# Nanobody design against a DUF4314 domain-containing protein

Target, a DUF4314 domain-containing protein from Bacillales: MRVAKRISDEFKRKIEERKETFKSGARIVVVETIDDPTPLPKGLEGTVRFVDDIGSIHPIWDNGSTLAALLEDKIKLI

Starting nanobody, numbered sequentially along its chain: QVQLVESGGGLVQAGGSLRLSCAASGSISNFPDAGWYRQAPGKQRELVAVIVNLIRPNYADSVEGRSTISSDNAKNTVYLQLSSLKPEDTAVYYCNAFKGSPSRRIPSPAYWGQGTQVTVSS

Predicted complex (target, then binder):
């Protein structure tokens, strides 16, 4: 319970940091290929729509994909 | 499937207002994720506003304080109210919508309208 609350607080802090970094309309790039049946390759660019309450970035990628970038995925601002 | 039709564009003087509409037809019961984008000649398409789960708006910095995105589920329509219009807002405005909300690793297809021209004269 107390360990789970502390982990939850750390997780919430990372999410808020991501929301502050990746604002709607921001341009982003995939830093490391996201290995998935529909992968997002390193170097793919996109536009942020929003960051959700669990820290996933929901973009429109320039290749037409709408796959969300999870909190653990390596994404940076352009 | 799903077709999106934008309307409400036109010519307006600087300082004026317009309300853009995006009407959906087909097998879409809600607009859980919808948005507006714009593209001026020779420029990259840019986000204007999104509405998440039909209730949470987010705005690009360029239009914050001058725009309102909203939805009317009974009409399957998403609106963009633009005010204090500037010549820099001149662009073709496109709406998009997702039939369902994307999950962490399951994308949802995006649907796009054909666009509506907004021209702001000085």
């Amino acid at each position: 319970m107390r360990v789970a609350k502390r982990i939850s607080d750390e997780f919430k802090r990372k999410i808020e940091e991501r929301k502050e970094t990746f604002k709607s309309g921001a341009r982003i790039v995939v830093v490391e290929t996201i290995d998935d049946p529909t992968p997002l390759p390193k170097g793919l660019e996109g536009t942020v729509r929003f960051v959700d309450d669990i820290g996933s970035i929901h973009p429109i990628w320039d290749n037409g994909s709408t796959l969300a970038a999870l909190l653990e995925d390596k994404i940076k601002l352009i | 499937q799903v077709q999106l039709v934008e309307s409400g564009g036109g010519l307006v003087q600087a300082g004026g207002s317009l309300r853009l509409s995006c009407a959906a037809s087909g097998s879409i019961s809600n607009f859980p994720d919808a948005g507006w984008y714009r593209q001026a000649p020779g420029k990259q398409r840019e986000l204007v506003a999104v509405i998440v789960n039909l209730i949470r708006p987010n705005y690009a910095d360029s239009v914050e304080g001058r725009s309102t995105i909203s939805s009317d589920n009974a009409k399957n329509t998403v609106y963009l109210q633009l005010s204090s219009l500037k010549p820099e807002d001149t662009a073709v405005y496109y709406c998009n919508a997702f039939k369902g909300s994307p999950s962490r690793r399951i994308p949802s297809p995006a649907y796009w309208g054909q666009g509506t021209q907004v021209t702001v004269s000085s």

All structures and binding changes here are a computer model's predictions for each variant, not measurements.

## CDR2 and the neighboring loops

Problem 1. The binder's V50, in CDR2, packs against target R49. What does V50H do?

Solution. Predicted affinity decreases, and the variant has no reliable binding pose. A histidine ring may be too bulky for this spot.

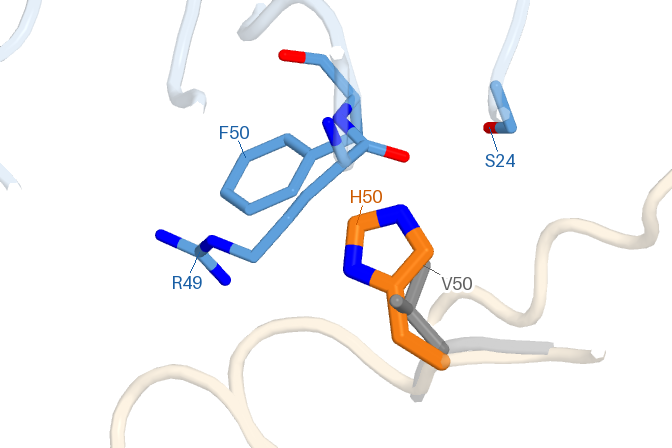
V50H overlaid on the earlier pose near target S24, R49 and F50, with the old side chain gray, the new one orange and target residues blue. The close-ups each come from a single predicted structure, whose polar contacts are dashed; the discussion ignores those that don't recur across predictions.

Problem 2. In CDR1, D33 forms a salt bridge with target R49 and packs against target F50. In CDR3, P102 grazes target R49 and H58, I106 grazes target L67, and S108 makes a backbone hydrogen bond to target T66. How do D33G, P102K, I106V and S108N fare together?

Solution. Predicted affinity drops, leaving the placement uncertain. Glycine cannot form the salt bridge, but any of the four swaps could contribute.

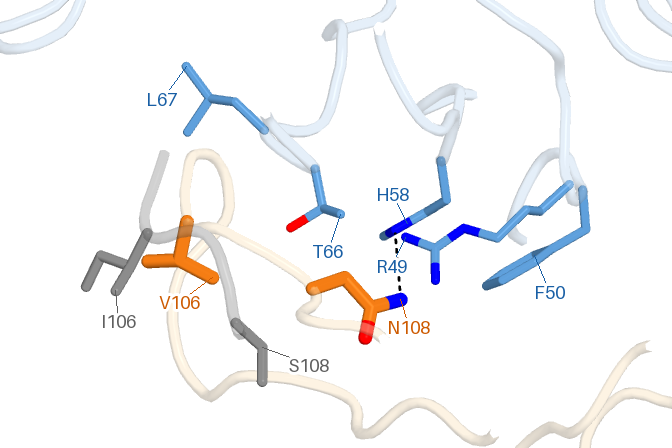
S108N and I106V near target R49, F50, H58, T66 and L67.

Problem 3. V52 in CDR2 rests on target F50. In CDR3, F98 lies against target R49 and T66, P107 meets target L67, and P102 sits at the margin. What follows from V52I, F98A, P102L and P107T?

Solution. Predicted affinity decreases, with no dependable pose. Removing an aromatic ring and two rigid prolines may cost both packing and loop shape.

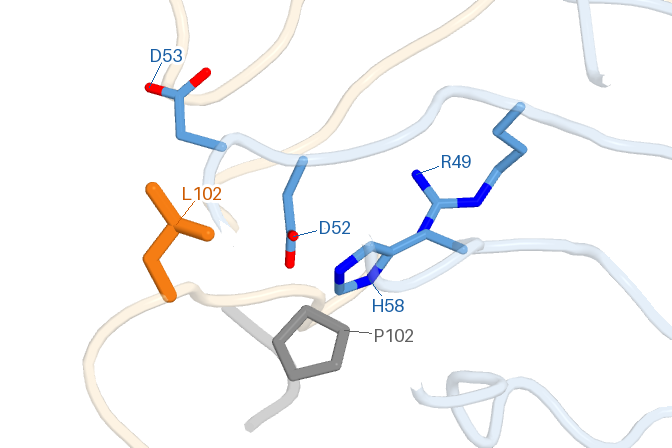
P102L overlaid on the earlier pose near target R49, D52, D53 and H58.

Problem 4. V50 and V52 cover target R49 and F50. In CDR3, R105 contacts target L70 and pairs with target D73, while I106 brushes target L67. What happens with V50Y, V52T, R105Y and I106F?

Solution. The binder finds no settled position, after swaps that lower predicted affinity. Three new rings may crowd the interface, though this round isolates none of them.

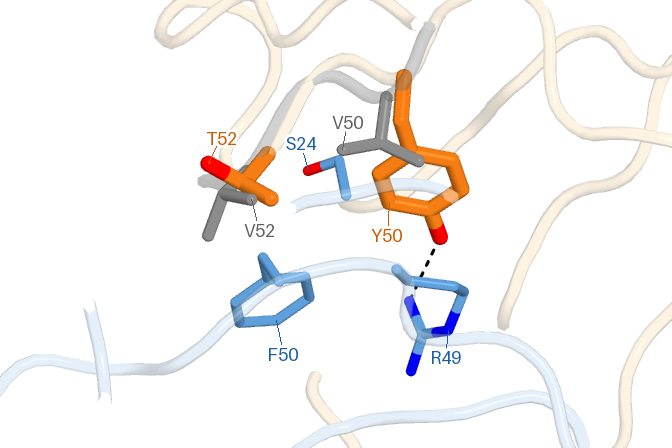
V50Y and V52T near target S24, R49 and F50.

## CDR3 near target L67 and L70

Problem 5. R104 in CDR3 packs against target L70 and forms a salt bridge with target E72. What is the effect of R104Y?

Solution. Predicted affinity is about unchanged, so the starting design remains the current lead. Y104 makes no lasting contact, and V50 loses its packing on target R49. The bridge to E72 appears dispensable.

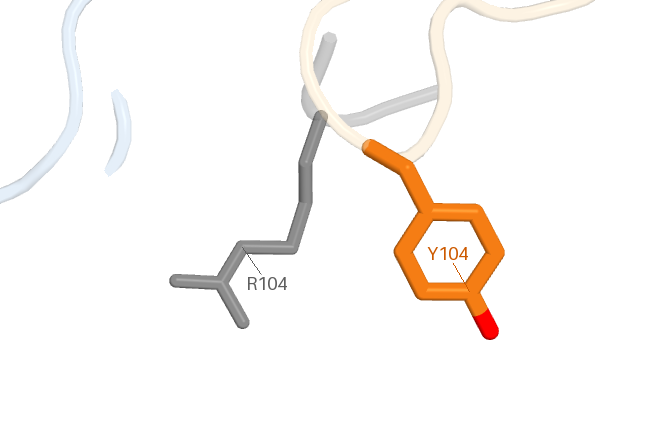
R104Y with the old binder overlaid on the new pose and no target residue close enough to draw.

Problem 6. V52 touches target F50, R104 reaches target L70 and E72, and I106 skims target L67. N58 in CDR2 lightly touches target S24, R49 and F50. How do V52A, N58Y, R104N and I106T fare?

Solution. Predicted affinity falls, and the pose is unresolved. Since R104 proved replaceable by tyrosine, the other swaps are likelier causes, such as alanine thinning the contact with F50.

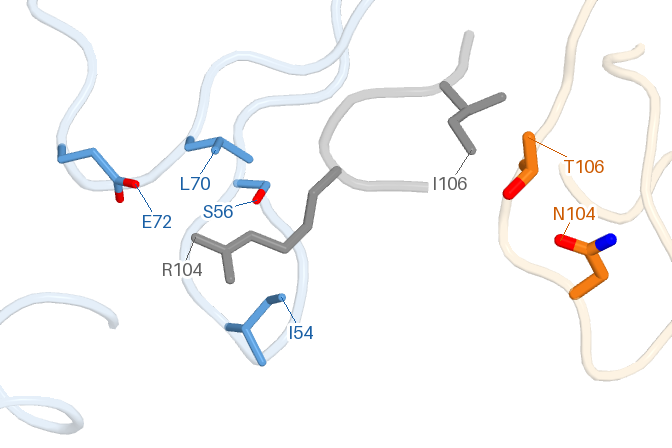
R104N and I106T overlaid on the earlier pose near target I54, S56, L70 and E72.

Problem 7. D33 and R105 pair with target R49 and D73, respectively, while I106 and S108 lie by target L67 and T66. What comes of D33G, R105L, I106L and S108Y?

Solution. Predicted affinity decreases, and no convincing complex emerges. Giving up two salt bridges at once is a plausible cause.

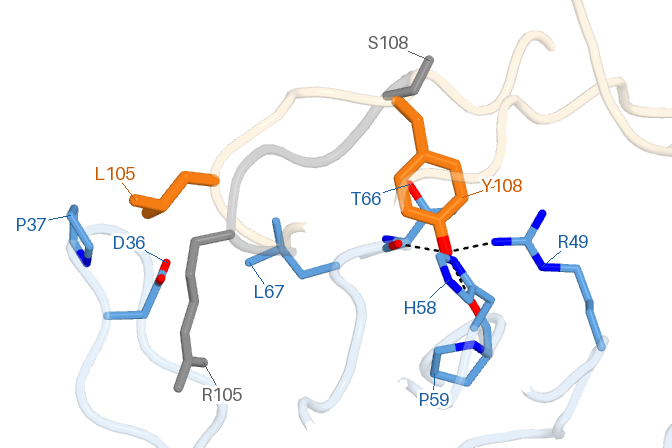
S108Y and R105L near target D36, R49, H58, T66 and L67.

## CDR1 opposite target R49

Problem 8. D33 and V50 both meet target R49, V52 meets target F50, and S108 bonds to target T66. What do D33S, V50R, V52I and S108R do?

Solution. Predicted affinity goes down, without a trustworthy pose. Removing an acid and adding an arginine beside the positive R49 probably makes a poor charge match.

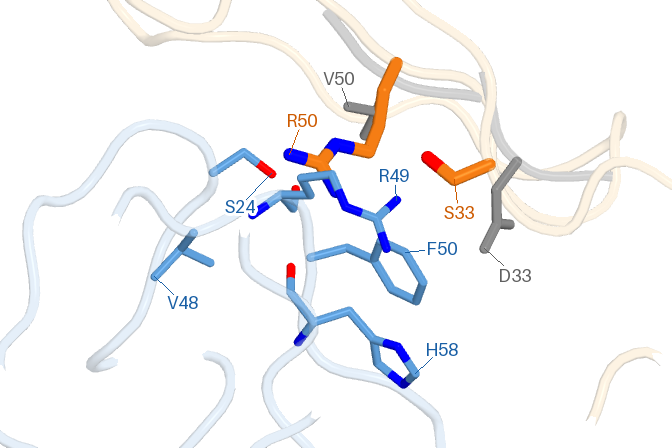
D33S and V50R overlaid on the earlier pose near target S24, R49, F50 and H58.

Problem 9. What does D33S do alone, in place of the aspartate that contacts target R49 and F50?

Solution. This swap is enough to decrease predicted affinity and leave the docking uncertain. Serine is polar but uncharged, which suggests that R49 needs a negative partner.

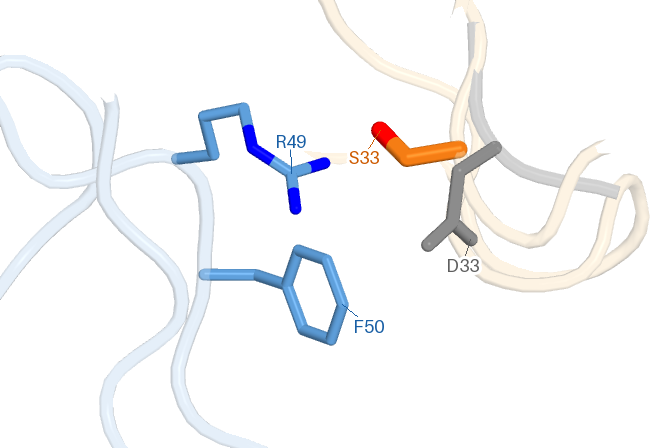
D33S overlaid on the earlier pose beside target R49 and F50.

Problem 10. How does D33P fare at the same position, facing target R49 and F50?

Solution. Predicted affinity decreases, again with no reliable pose. Proline may distort CDR1, but what it shares with serine is the missing charge.

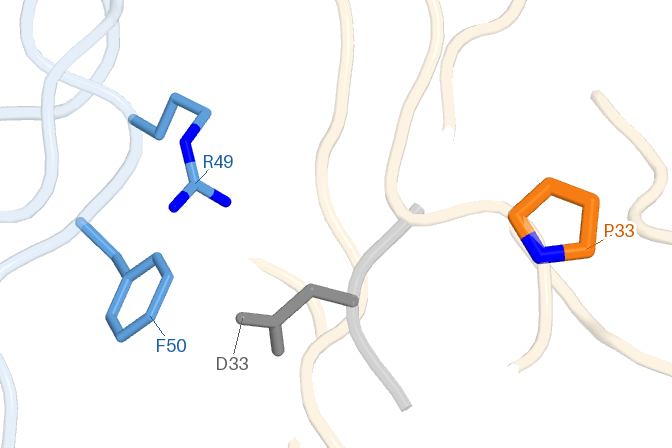
D33P overlaid on the earlier pose beside target R49 and F50.

## The target strand around R49

Problem 11. F98 packs against target R49 and T66, P102 grazes target R49 and H58, P107 rests on target L67, and S108 bonds to target T66. What results from F98D, P102N, P107I and S108T?

Solution. Predicted affinity declines, and the binding mode is unclear. An acid near R49 may not make up for the lost ring and prolines.

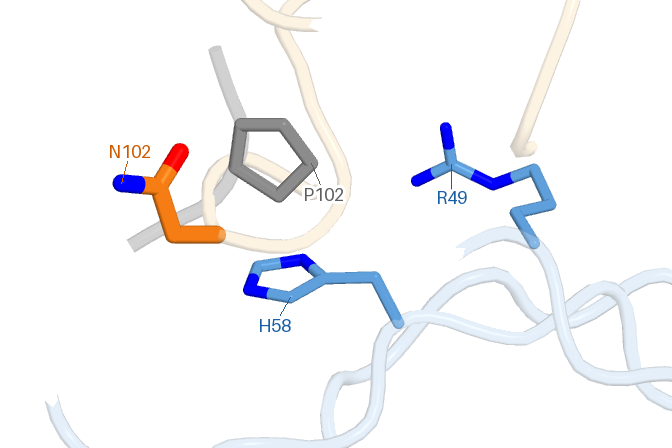
P102N overlaid on the earlier pose near target R49 and H58.

Problem 12. V50 offers target R49 only nonpolar packing. What does V50N do?

Solution. Predicted affinity increases greatly, and this variant becomes the current lead. N50 hydrogen-bonds to the backbone of target R49. Elsewhere, the binder's P32 gains packing on target F50, N58 settles against target S24, and R105 pairs with target D36. A compact amide seems to satisfy the strand's backbone where the larger histidine, tyrosine and arginine may not fit.

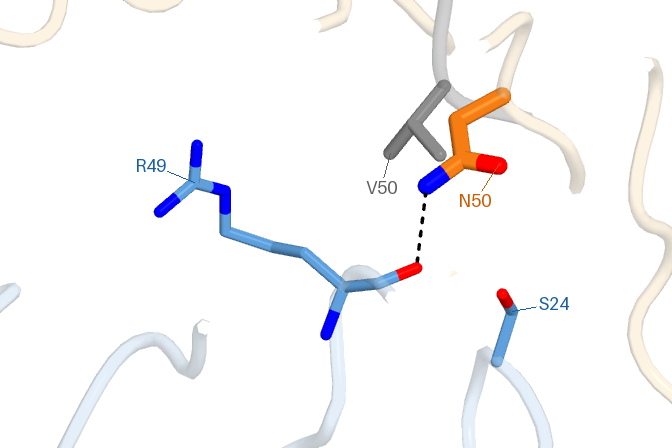
V50N beside target S24 and R49.

Problem 13. In the current lead, D33 contacts target R49 and F50, and F98 contacts target R49, I60 and T66. P107 and S108 meet target L67 and T66. How do D33T, F98N, P107E and S108D fare?

Solution. Predicted affinity decreases sharply, and the pose becomes doubtful. Losing D33 is a likely contributor, given rounds 9 and 10, but the swaps cannot be separated.

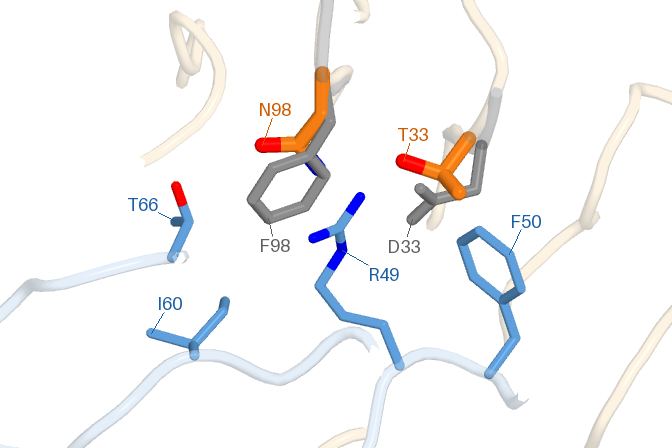
F98N and D33T overlaid on the earlier pose near target R49, F50, I60 and T66.

## CDR3 positions 105 and 106

Problem 14. I106 makes only glancing contact with target L67. What does I106A do to the current lead?

Solution. There is a large decrease in predicted affinity. A106 has no persistent contact, and P32 loses its packing on target F50. These small contact changes do not explain the size of the drop.

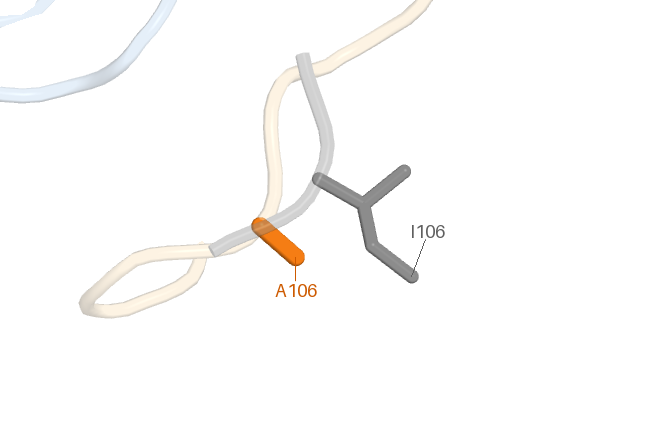
I106A with no target residue close enough to draw.

Problem 15. R105 now forms a salt bridge with target D36. What is the effect of R105D?

Solution. Predicted affinity decreases. D105 puts a negative charge near the negative D36, and P32 again loses target F50. Replacing attraction with repulsion probably contributes.

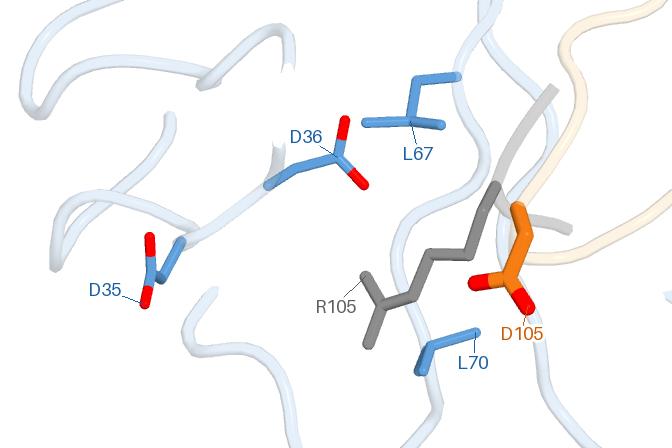
R105D near target D35, D36, L67 and L70.

Problem 16. What happens when R105A replaces that same partner of target D36?

Solution. Predicted affinity falls steeply. A105 holds no steady contact, although R104 gains a salt bridge with target D73. The lost arginine, rather than repulsion alone, seems to matter in both rounds. The contacts do not explain why alanine costs more than aspartate.

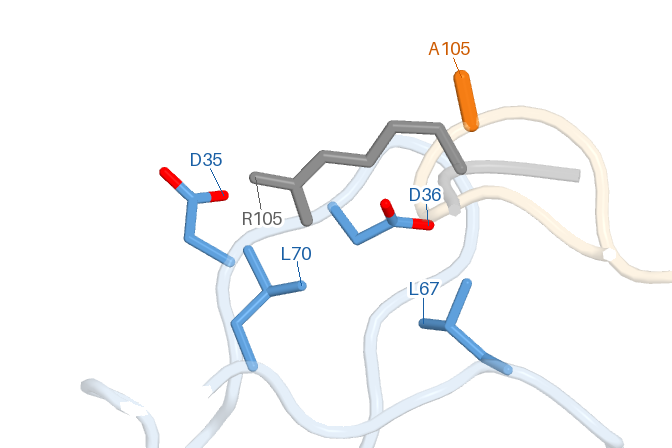
R105A near target D35, D36, L67 and L70.

## The patch around target F50

Problem 17. V52 packs against the ring of target F50. How does V52I fare alone?

Solution. Predicted affinity decreases. I52 keeps the same contact, so the cause is unclear, though the extra carbon may spoil a snug fit.

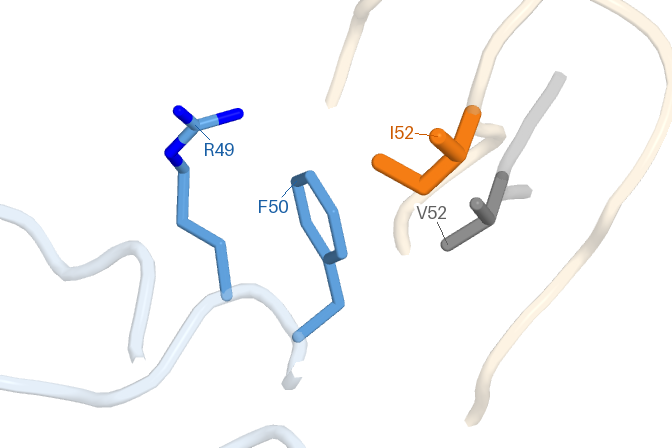
V52I beside target R49 and F50.

Problem 18. P32 in CDR1 also rests on target F50. What does P32K do?

Solution. Predicted affinity increases, and the current lead now carries V50N and P32K. K32 still packs against F50 and shows no new partner. Its long side chain or freer backbone may fit the ring better.

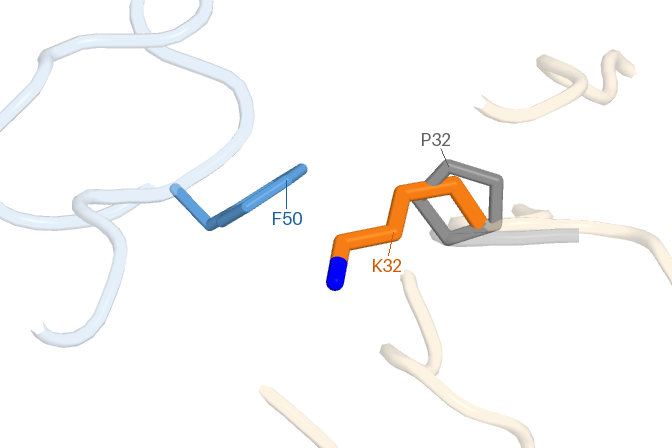
P32K beside target F50.

Problem 19. A34 in CDR1 has no steady target contact, and F98 packs against target R49, I60 and T66. R105 contacts target D36 and L70, and I106 brushes target L67. What do A34L, F98Y, R105D and I106A do together?

Solution. Predicted affinity increases, and all four swaps are kept. Y98 packs against target R49, F50 and H58 and hydrogen-bonds to H58. The binder's N58 and N96 gain hydrogen bonds to target S24 and R49, respectively. L34 stays out of contact, A106 only grazes L67, and D105 sits near the like-charged D36.

The new hydrogen bonds may outweigh the costs of R105D and I106A, each of which lowers predicted affinity alone in an earlier lead. No single swap can be credited.

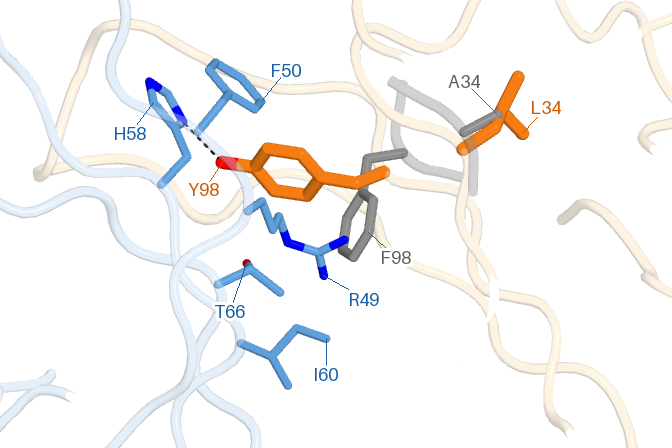
F98Y and A34L near target R49, F50, H58, I60 and T66.

## What this target wants from a binder

The best design carries P32K, A34L, V50N, F98Y, R105D and I106A. Its predicted affinity is far above that of the start, and its modelled interface is confident.

Final sequence: QVQLVESGGGLVQAGGSLRLSCAASGSISNFKDLGWYRQAPGKQRELVANIVNLIRPNYADSVEGRSTISSDNAKNTVYLQLSSLKPEDTAVYYCNAYKGSPSRDAPSPAYWGQGTQVTVSS

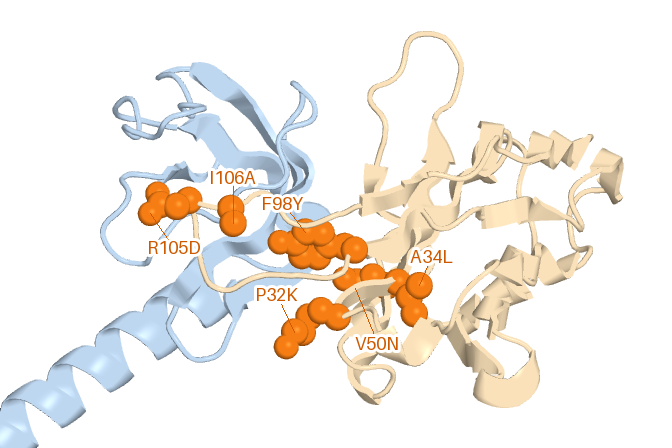
The whole final complex, with the target pale blue, the binder pale orange and side chains that differ from the start as orange spheres.

The predictions favor a binder built around target R49 and F50. R49 takes an acid at binder position 33, a compact amide at 50 for its backbone, and a further hydrogen bond from N96. F50 suits lysine at 32 and valine at 52. Every lead keeps an aromatic ring at 98, where tyrosine also bonds to target H58.

Around this core, framework residues Y37 and W112 pack against target I60, L47 against target S24 and G25, and Q44 against target R27. N58 and S108 hydrogen-bond to target S24 and T66.

The predictions argue against removing the charge at 33, placing bulky side chains at 50, or enlarging V52. Position 104 tolerates tyrosine in the starting design. Positions 105 and 106 depend on context: arginine and isoleucine are favored in single swaps, and aspartate and alanine appear in an improved design only alongside A34L and F98Y.